Side-chain changes in a minibinder against a CENP-V/GFA domain protein

The target was a CENP-V/GFA domain-containing protein from Pseudomonadota, possibly a single domain of it: MAMQPYKGSCHCGAIQFSFEAEPFIHGIRCNCSFCAKRGTMMHLVPGAKFDIKAQEGSLGQYQWGAKTAKHYFCRNCGVTTFSEASKWPGQYIVNLGCVDGVDTFALETKVFDGKNLL

The starting design was an 82-residue minibinder: GRHHAHLSEAEKEARFQELMRELIRRLKRGEPISERDAAEAVELAFELGSPWLIEGIMAHDLLPEQAEVLAKVYARYLEARQ

Modelled complex:
């Protein structure tokens, strides 16, 4: 599949981001305690062209567990936007609900059993 | 991939589940994961239609060494597949 550009943002616009990825054919919902409370549909994307433009002070960060992944949210509107999965080579996990042109109610859902697997 | 050209879809699925069972066991125990086994699992996941299970694992908070192995084999396969 060919890579194509995507743009996304939080609700208030304070955090904007862009990346390239193949078209999405499903999204992932995880049932671990953290993901369940966020309620997001997620997808891993390559980090090579991942660009973040955030207003000063708007990019909130949370870590838990082994603290390998970094989870970002908008401090102004509260919306979960994306996470850094790995620094080398970098990959991001995006909240597909923040991605322009993606209809999370139309995509097939893959349930990742994070509660029991990890 | 060509490593599994002789296997039926059912046989590929069975091999994938075997590899994932051991990978998950090591992840839960905090043990090093086999780069060779992880690479084979990635290949089979793509051949079977989607690497979504592996991507789900990669999206979670793994030990740094485990995350590095998975990120490396996944990125390598994605480049080679293009």
């Amino acid at each position: 599949m060919a890579m194509q550009p995507y743009k996304g943002s939080c609700h208030c616009g304070a955090i904007q981001f862009s990346f390239e990825a193949e078209p999405f054919i499903h999204g992932i919902r995880c049932n671990c305690s953290f993901c369940a409370k966020r309620g997001t549909m997620m997808h891993l994307v390559p980090g090579a062209k991942f660009d973040i433009k955030a207003q000063e002070g708007s990019l909130g960060q949370y870590q838990w567990g082994a603290k390998t992944a970094k989870h970002y949210f908008c401090r102004n509107c509260g919306v979960t936007t994306f996470s850094e999965a790995s620094k080398w080579p970098g990959q991001y996990i995006v909240n597909l609900g923040c991605v322009d042109g993606v209809d999370t109610f139309a995509l097939e859902t893959k349930v990742f059993d994070g509660k029991n697997l990890l | 991939g060509r490593h599994h050209a002789h296997l039926s879809e059912a046989e590929k699925e069975a091999r994938f589940q075997e590899l994932m069972r051991e990978l998950i066991r090591r992840l839960k125990r905090g043990e090093p994961i086999s780069e060779r086994d992880a690479a084979e699992a990635v290949e089979l996941a793509f051949e079977l239609g989607s690497p979504w299970l592996i991507e789900g694992i990669m999206a979670h908070d793994l030990l740094p060494e485990q995350a590095e192995v998975l990120a490396k084999v996944y990125a390598r396969y994605l480049e080679a597949r293009q």

The site comprised target strand residues, including Leu44, Ile93 and Phe112, loops around Thr68 and Pro89, and the C-terminal Leu117 and Leu118. The binder met it with helices 1, 3 and 4 and the loop joining the last two. All structures and effects on binding described here were computed, not measured. Each mutant was built on and compared with the best design so far, called the working design.

1. The first mutant combined Trp52 to Tyr in helix 3 with Tyr74 to Lys and Ala75 to Glu in helix 4. Trp52 had rested on target Lys110, Val111 and Phe112, Tyr74 on target Leu44, and Ala75 on target Pro89. By the model, the mutant was far less likely to bind. No reliable pose emerged; placing charges at nonpolar contacts may have contributed.

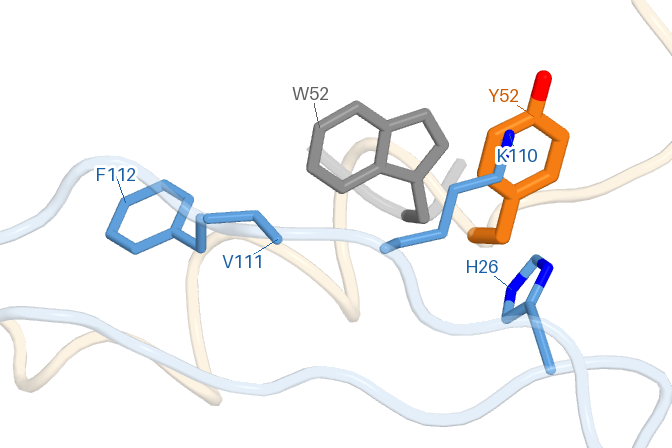
Trp52 to Tyr overlaid on the earlier pose, with the old side chain gray, the new one orange, and target His26, Lys110, Val111 and Phe112 blue. The close-ups each come from a single predicted structure, whose polar contacts are dashed; some don't hold up in repeat predictions, and the text doesn't count them.

2. Ala59 to Met enlarged a helix 3 residue that had touched target Ile93. It was predicted to stabilize the complex and entered the working design. Methionine reached target Ile28, Met42, His43 and Leu44 as well as Ile93, suggesting that its flexible, nonpolar chain filled a largely hydrophobic pocket.

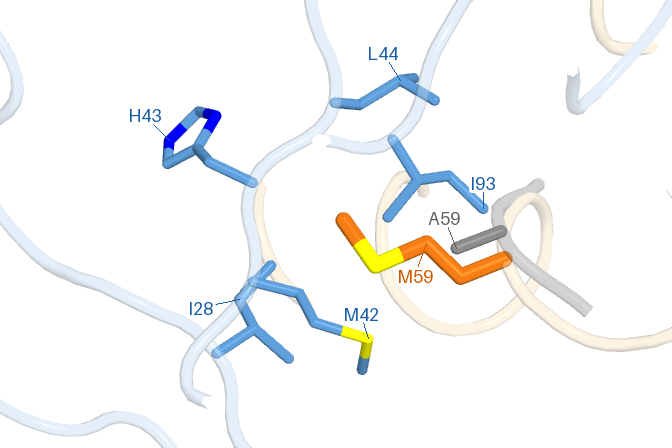
Ala59 to Met among target Ile28, Met42, His43, Leu44 and Ile93.

3. Ile57 to Leu altered a helix 3 contact with target Phe112. The score was essentially unchanged, and isoleucine stayed. Leucine touched target Phe112 and Leu118, so either aliphatic shape apparently suited this surface.

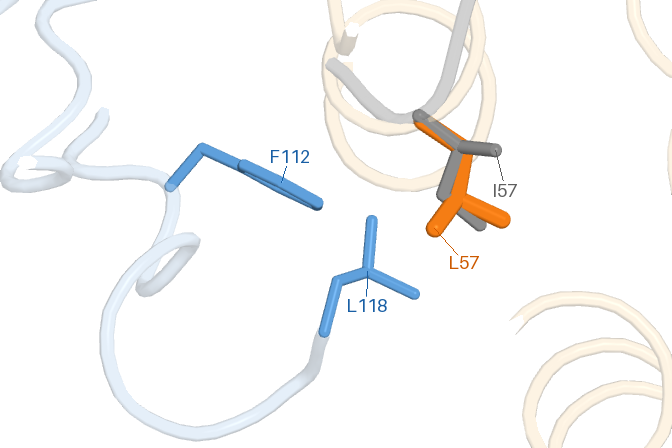
Ile57 to Leu beside target Phe112 and Leu118.

4. Leu27 to Ile in helix 1 accompanied Asp61 to Glu and Leu62 to Val in the loop. Leu27 had touched target Leu118, Asp61 had hydrogen-bonded to the target backbone from Ala66 to Ala69, and the Leu62 backbone to target Thr68. The combination was computed to be unfavorable. Ile27 made no lasting contact and Glu61 lost the bonds to target Ala66 and Ala69, while Val62 kept its bond. Either loss could have mattered.

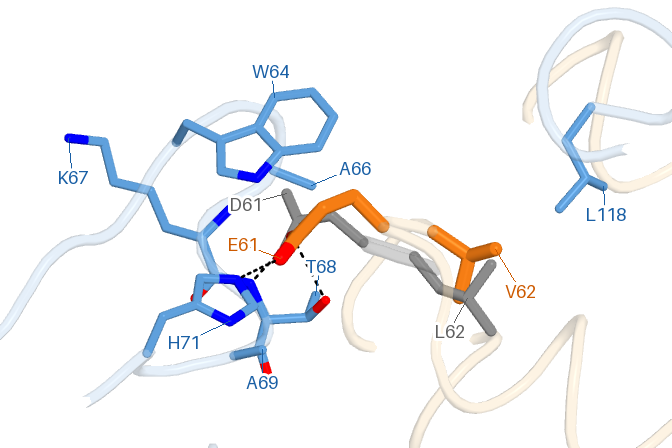
Asp61 to Glu and Leu62 to Val near target Trp64 and Ala66 through Ala69.

5. His60 to Ser shortened a loop residue lying against target Leu118. The mutant was inferior by the score. Ser60 bonded through its backbone to target Lys87, which probably did not compensate for the lost ring packing.

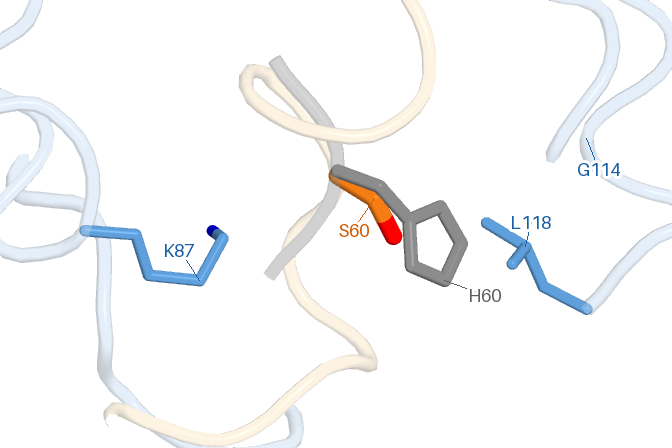
His60 to Ser with target Lys87, Gly114 and Leu118.

6. Pro51 to Glu in helix 3 came with Ala71 to Asp and Tyr74 to Phe in helix 4. Pro51 had lacked a stable partner, Ala71 had touched target Pro89, and Tyr74 target Leu44. The set was computed to be favorable and was carried forward. Asp71 hydrogen-bonded to target Ser86 and the backbone of Gly90 and Gln91, Phe74 met target Leu44 and Gln91, and Glu51 grazed target His26. A carboxylate anchoring the target loop is a plausible explanation, although no mutation was tested alone.

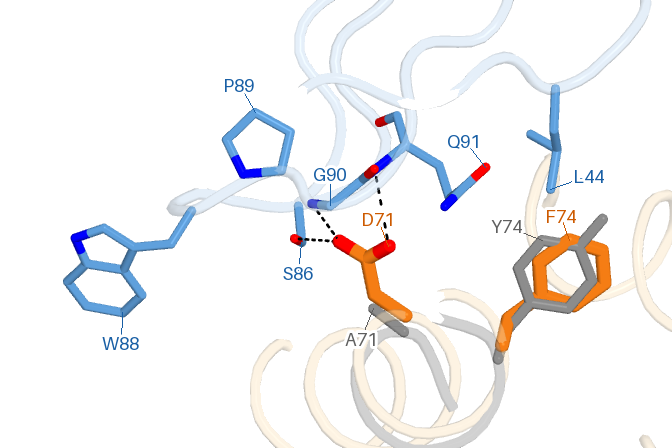
Ala71 to Asp and Tyr74 to Phe with target Leu44, Ser86 and Trp88 through Gln91.

7. Gly30 to Arg changed a loop position with no persistent target contact. The mutant was superior by the score and became the working design. Arg30 also lacked a partner. Elsewhere, binder Lys72 and Ala75 gained contact with target Trp88 while binder Asp61 lost some hydrogen bonds, so the contacts offered no clear explanation.

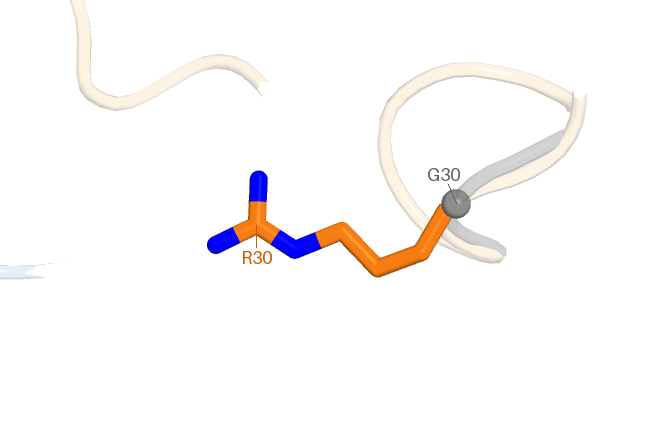
Gly30 to Arg, with no target residue near enough to show.

8. Met59 to Lys replaced the side chain lying among target Ile28, Met42, His43, Leu44 and Ile93. It was predicted to destabilize the complex severely. The binder could not be placed reliably, probably because burying a charge among nonpolar residues is costly.

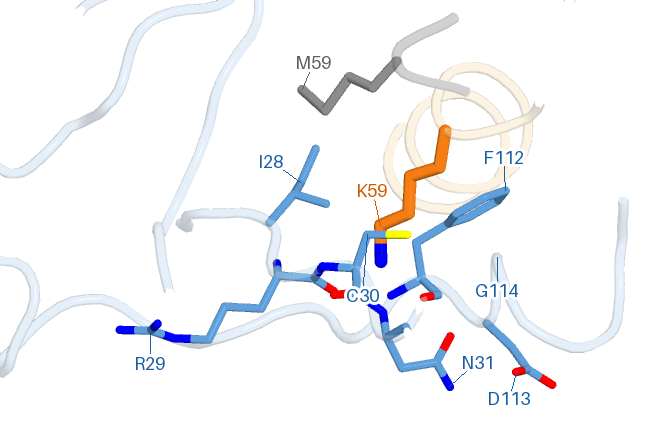
Met59 to Lys overlaid on the earlier pose, near target Ile28 through Asn31 and Phe112 through Gly114.

9. Leu27 to Tyr, Leu63 to Arg and Ala75 to Glu were made together. Leu27 had touched target Leu118, the loop residue Leu63 had brushed target Ala66 and Thr68, and Ala75 had met target Trp88. The mutant was far inferior by the score. Tyr27 kept its partner and Arg63 grazed target Thr68, but Glu75 had no stable contact. Glu75 had also appeared in the first mutant, making it a suspect, though never an isolated one.

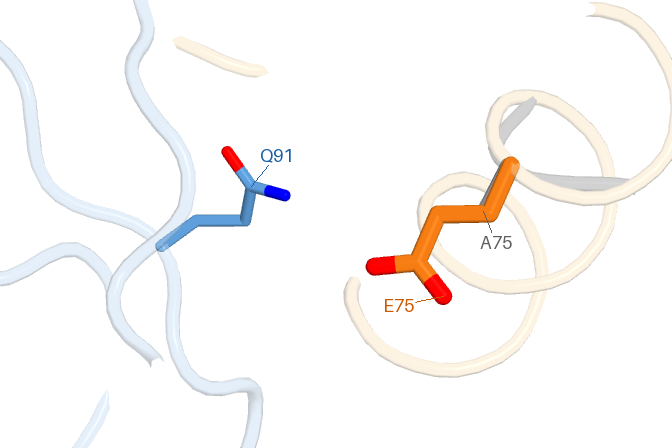
Ala75 to Glu near target Gln91, with the old binder overlaid on the new pose.

10. Met59 to Glu put an acid at the position facing the target pocket around Met42 and Ile93. The model rated this mutant much less likely to bind and gave no dependable pose. Together with the lysine result, this suggested that the pocket disfavored charge of either sign.

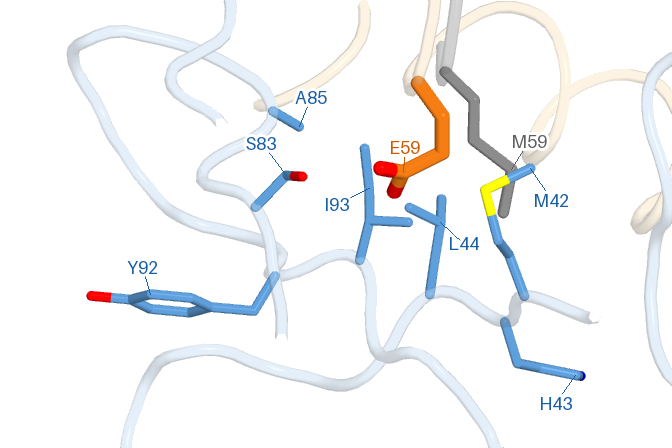
Met59 to Glu overlaid on the earlier pose, near target Met42, His43, Leu44 and Ile93.

11. Ile24 to Leu in helix 1 was combined with Ala75 to Ser and the terminal Gln82 to Met. Ile24 had brushed target Leu117 and Leu118, Ala75 had rested on target Trp88, and Gln82 had grazed target Met3. The set was computed to be neutral and was not kept. Leu24 packed more fully on both leucines, Ser75 hydrogen-bonded to target Gln91, and Met82 remained peripheral. Lost packing by binder Asp71 and Lys72 may have offset the gains.

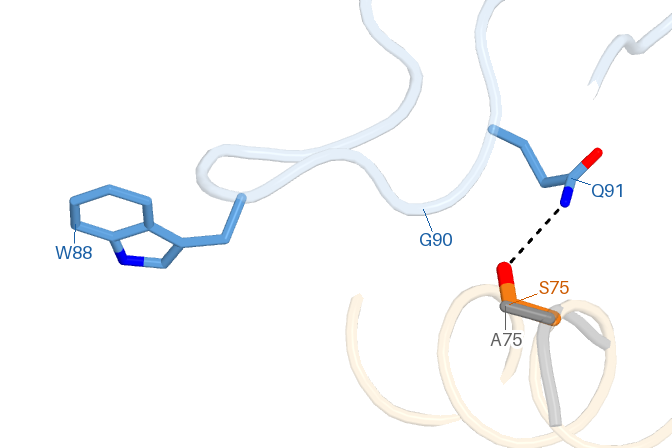
Ala75 to Ser with target Trp88, Gly90 and Gln91.

12. Ala67 to Leu enlarged a helix 4 residue in light contact with target Thr68, Ala85 and Ser86. It was predicted to destabilize the complex. Leucine packed against target Thr68, but binder Asp71 lost its bond to target Gly90, suggesting that the bulk disturbed the seating of the helix.

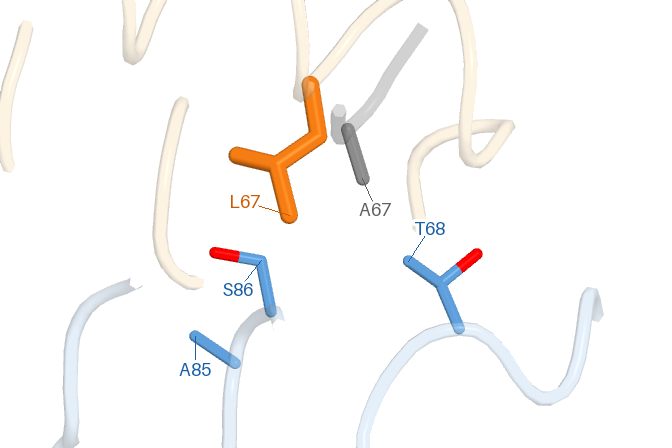
Ala67 to Leu with target Thr68, Ala85 and Ser86.

13. Pro64 to Leu changed the start of helix 4, where proline had skimmed target Thr68. It was computed to be strongly unfavorable. Leucine met target Thr68 and Ala69, while binder Leu27 lost target Leu118 and binder Met59 lost target His43. Proline's rigidity may have helped to align the neighboring segments.

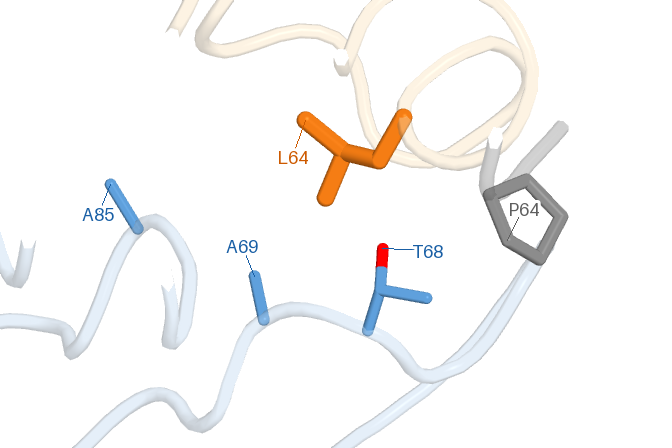
Pro64 to Leu near target Thr68, Ala69 and Ala85, with the old binder overlaid on the new pose.

14. Gly56 to Tyr added a ring where helix 3 had lightly touched target Ile28 and Phe112. By the model, binding became far less likely. No trustworthy pose was found; the helix probably lay too close to the target to admit so large a side chain.

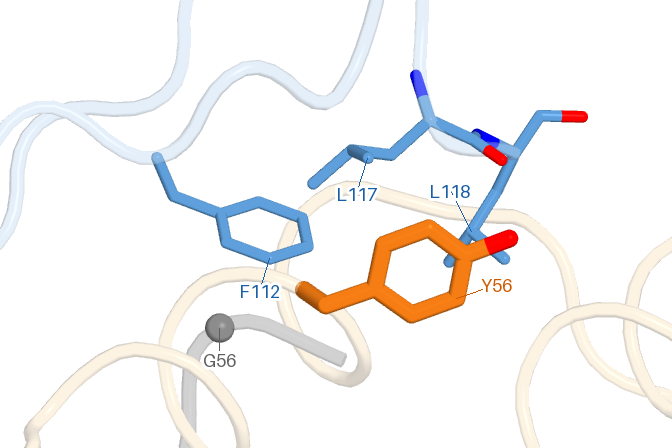
Gly56 to Tyr overlaid on the earlier pose, near target Phe112, Leu117 and Leu118.

15. Leu62 to Glu altered the loop residue whose backbone bonded to target Thr68. The mutant was markedly inferior by the score. Glu62 lost that bond and lay against target Trp64, while binder Met59 lost target Met42 and His43. A nonpolar side chain may have been needed to hold the loop's shape.

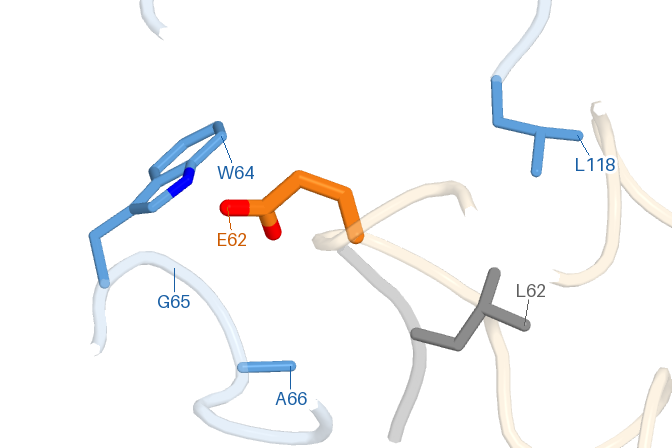
Leu62 to Glu with target Trp64, Gly65, Ala66 and Leu118.

16. Leu62 to Gln placed a neutral amide at the same contact with target Thr68. It was predicted to destabilize the complex greatly. The binder shifted, Gln62 met target Trp64 instead, and binder Met59 again lost target Met42. Losing leucine, more than gaining charge, therefore seemed the shared problem.

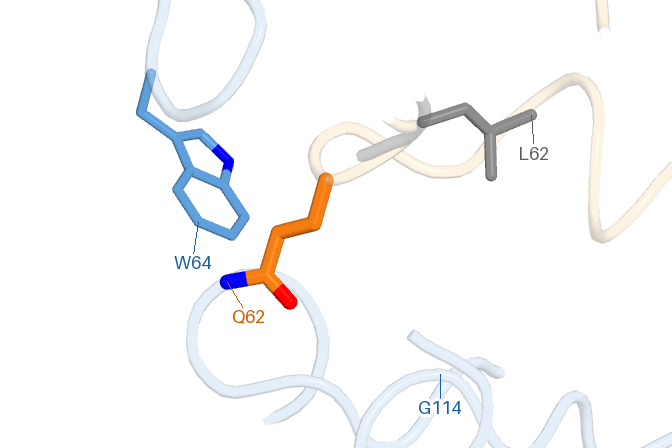
Leu62 to Gln near target Trp64 and Gly114, with the old binder overlaid on the new pose.

17. Ala67 to His introduced a ring where alanine had grazed target Thr68, Ala85 and Ser86. It was computed to be highly unfavorable. Histidine packed against all three and bonded to the target Ala85 backbone, but binder Asp71 lost its bonds to target Gly90 and Gln91. As with leucine, added contact apparently displaced more valuable interactions.

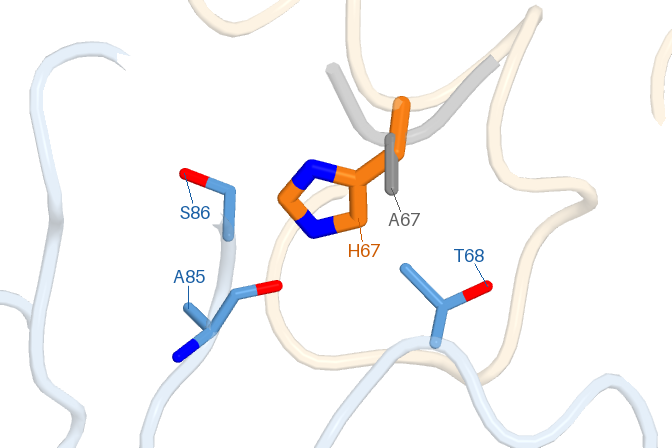
Ala67 to His with target Thr68, Ala85 and Ser86.

18. Lys72 to Ala shortened a helix 4 side chain lying on target Trp88. The mutant was less likely to bind, by the model. Neither binder Ala72 nor Ala75 held contact with that tryptophan, suggesting that lysine's long chain had provided useful packing against the ring.

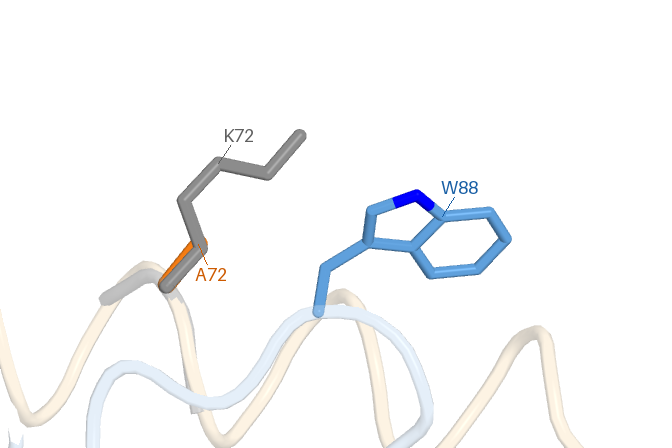
Lys72 to Ala beside target Trp88.

The best design overall was mutant 7, which carried Gly30 to Arg, Pro51 to Glu, Ala59 to Met, Ala71 to Asp and Tyr74 to Phe. It was far superior to the start by the score, with a confidently predicted interface: GRHHAHLSEAEKEARFQELMRELIRRLKRREPISERDAAEAVELAFELGSEWLIEGIMMHDLLPEQAEVLDKVFARYLEARQ

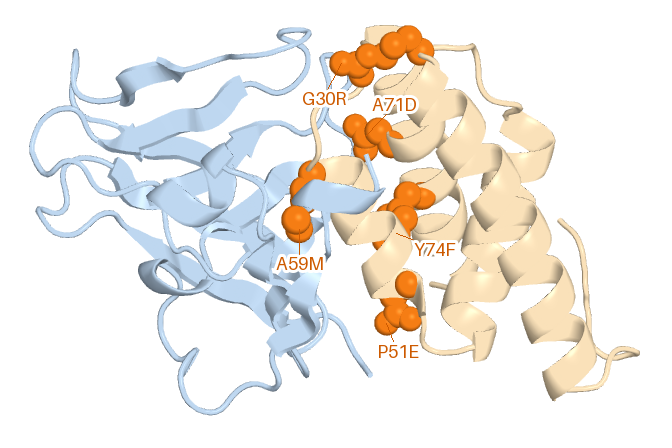
The final complex, with the target pale blue, the binder pale orange and the side chains differing from the start as orange spheres.

The predictions favored a nonpolar center on binder helix 3, with methionine at 59 in the target pocket around Met42 and Ile93, and Trp52 and either isoleucine or leucine at 57 against target Phe112. In the binder loop, they favored His60 against target Leu118, with Asp61 and Leu62 engaging the target segment from Trp64 to Thr68. On helix 4, the preferred arrangement had Asp71 bonded to the target loop around Gly90, Lys72 on target Trp88, an aromatic residue at 74 and a small one at 75. Binder Arg30 was also favored, for unclear reasons. The predictions argued against charge at binder position 59, bulk at 56 or 67, polar residues at 62, leucine in place of Pro64 and, less certainly, glutamate at 75.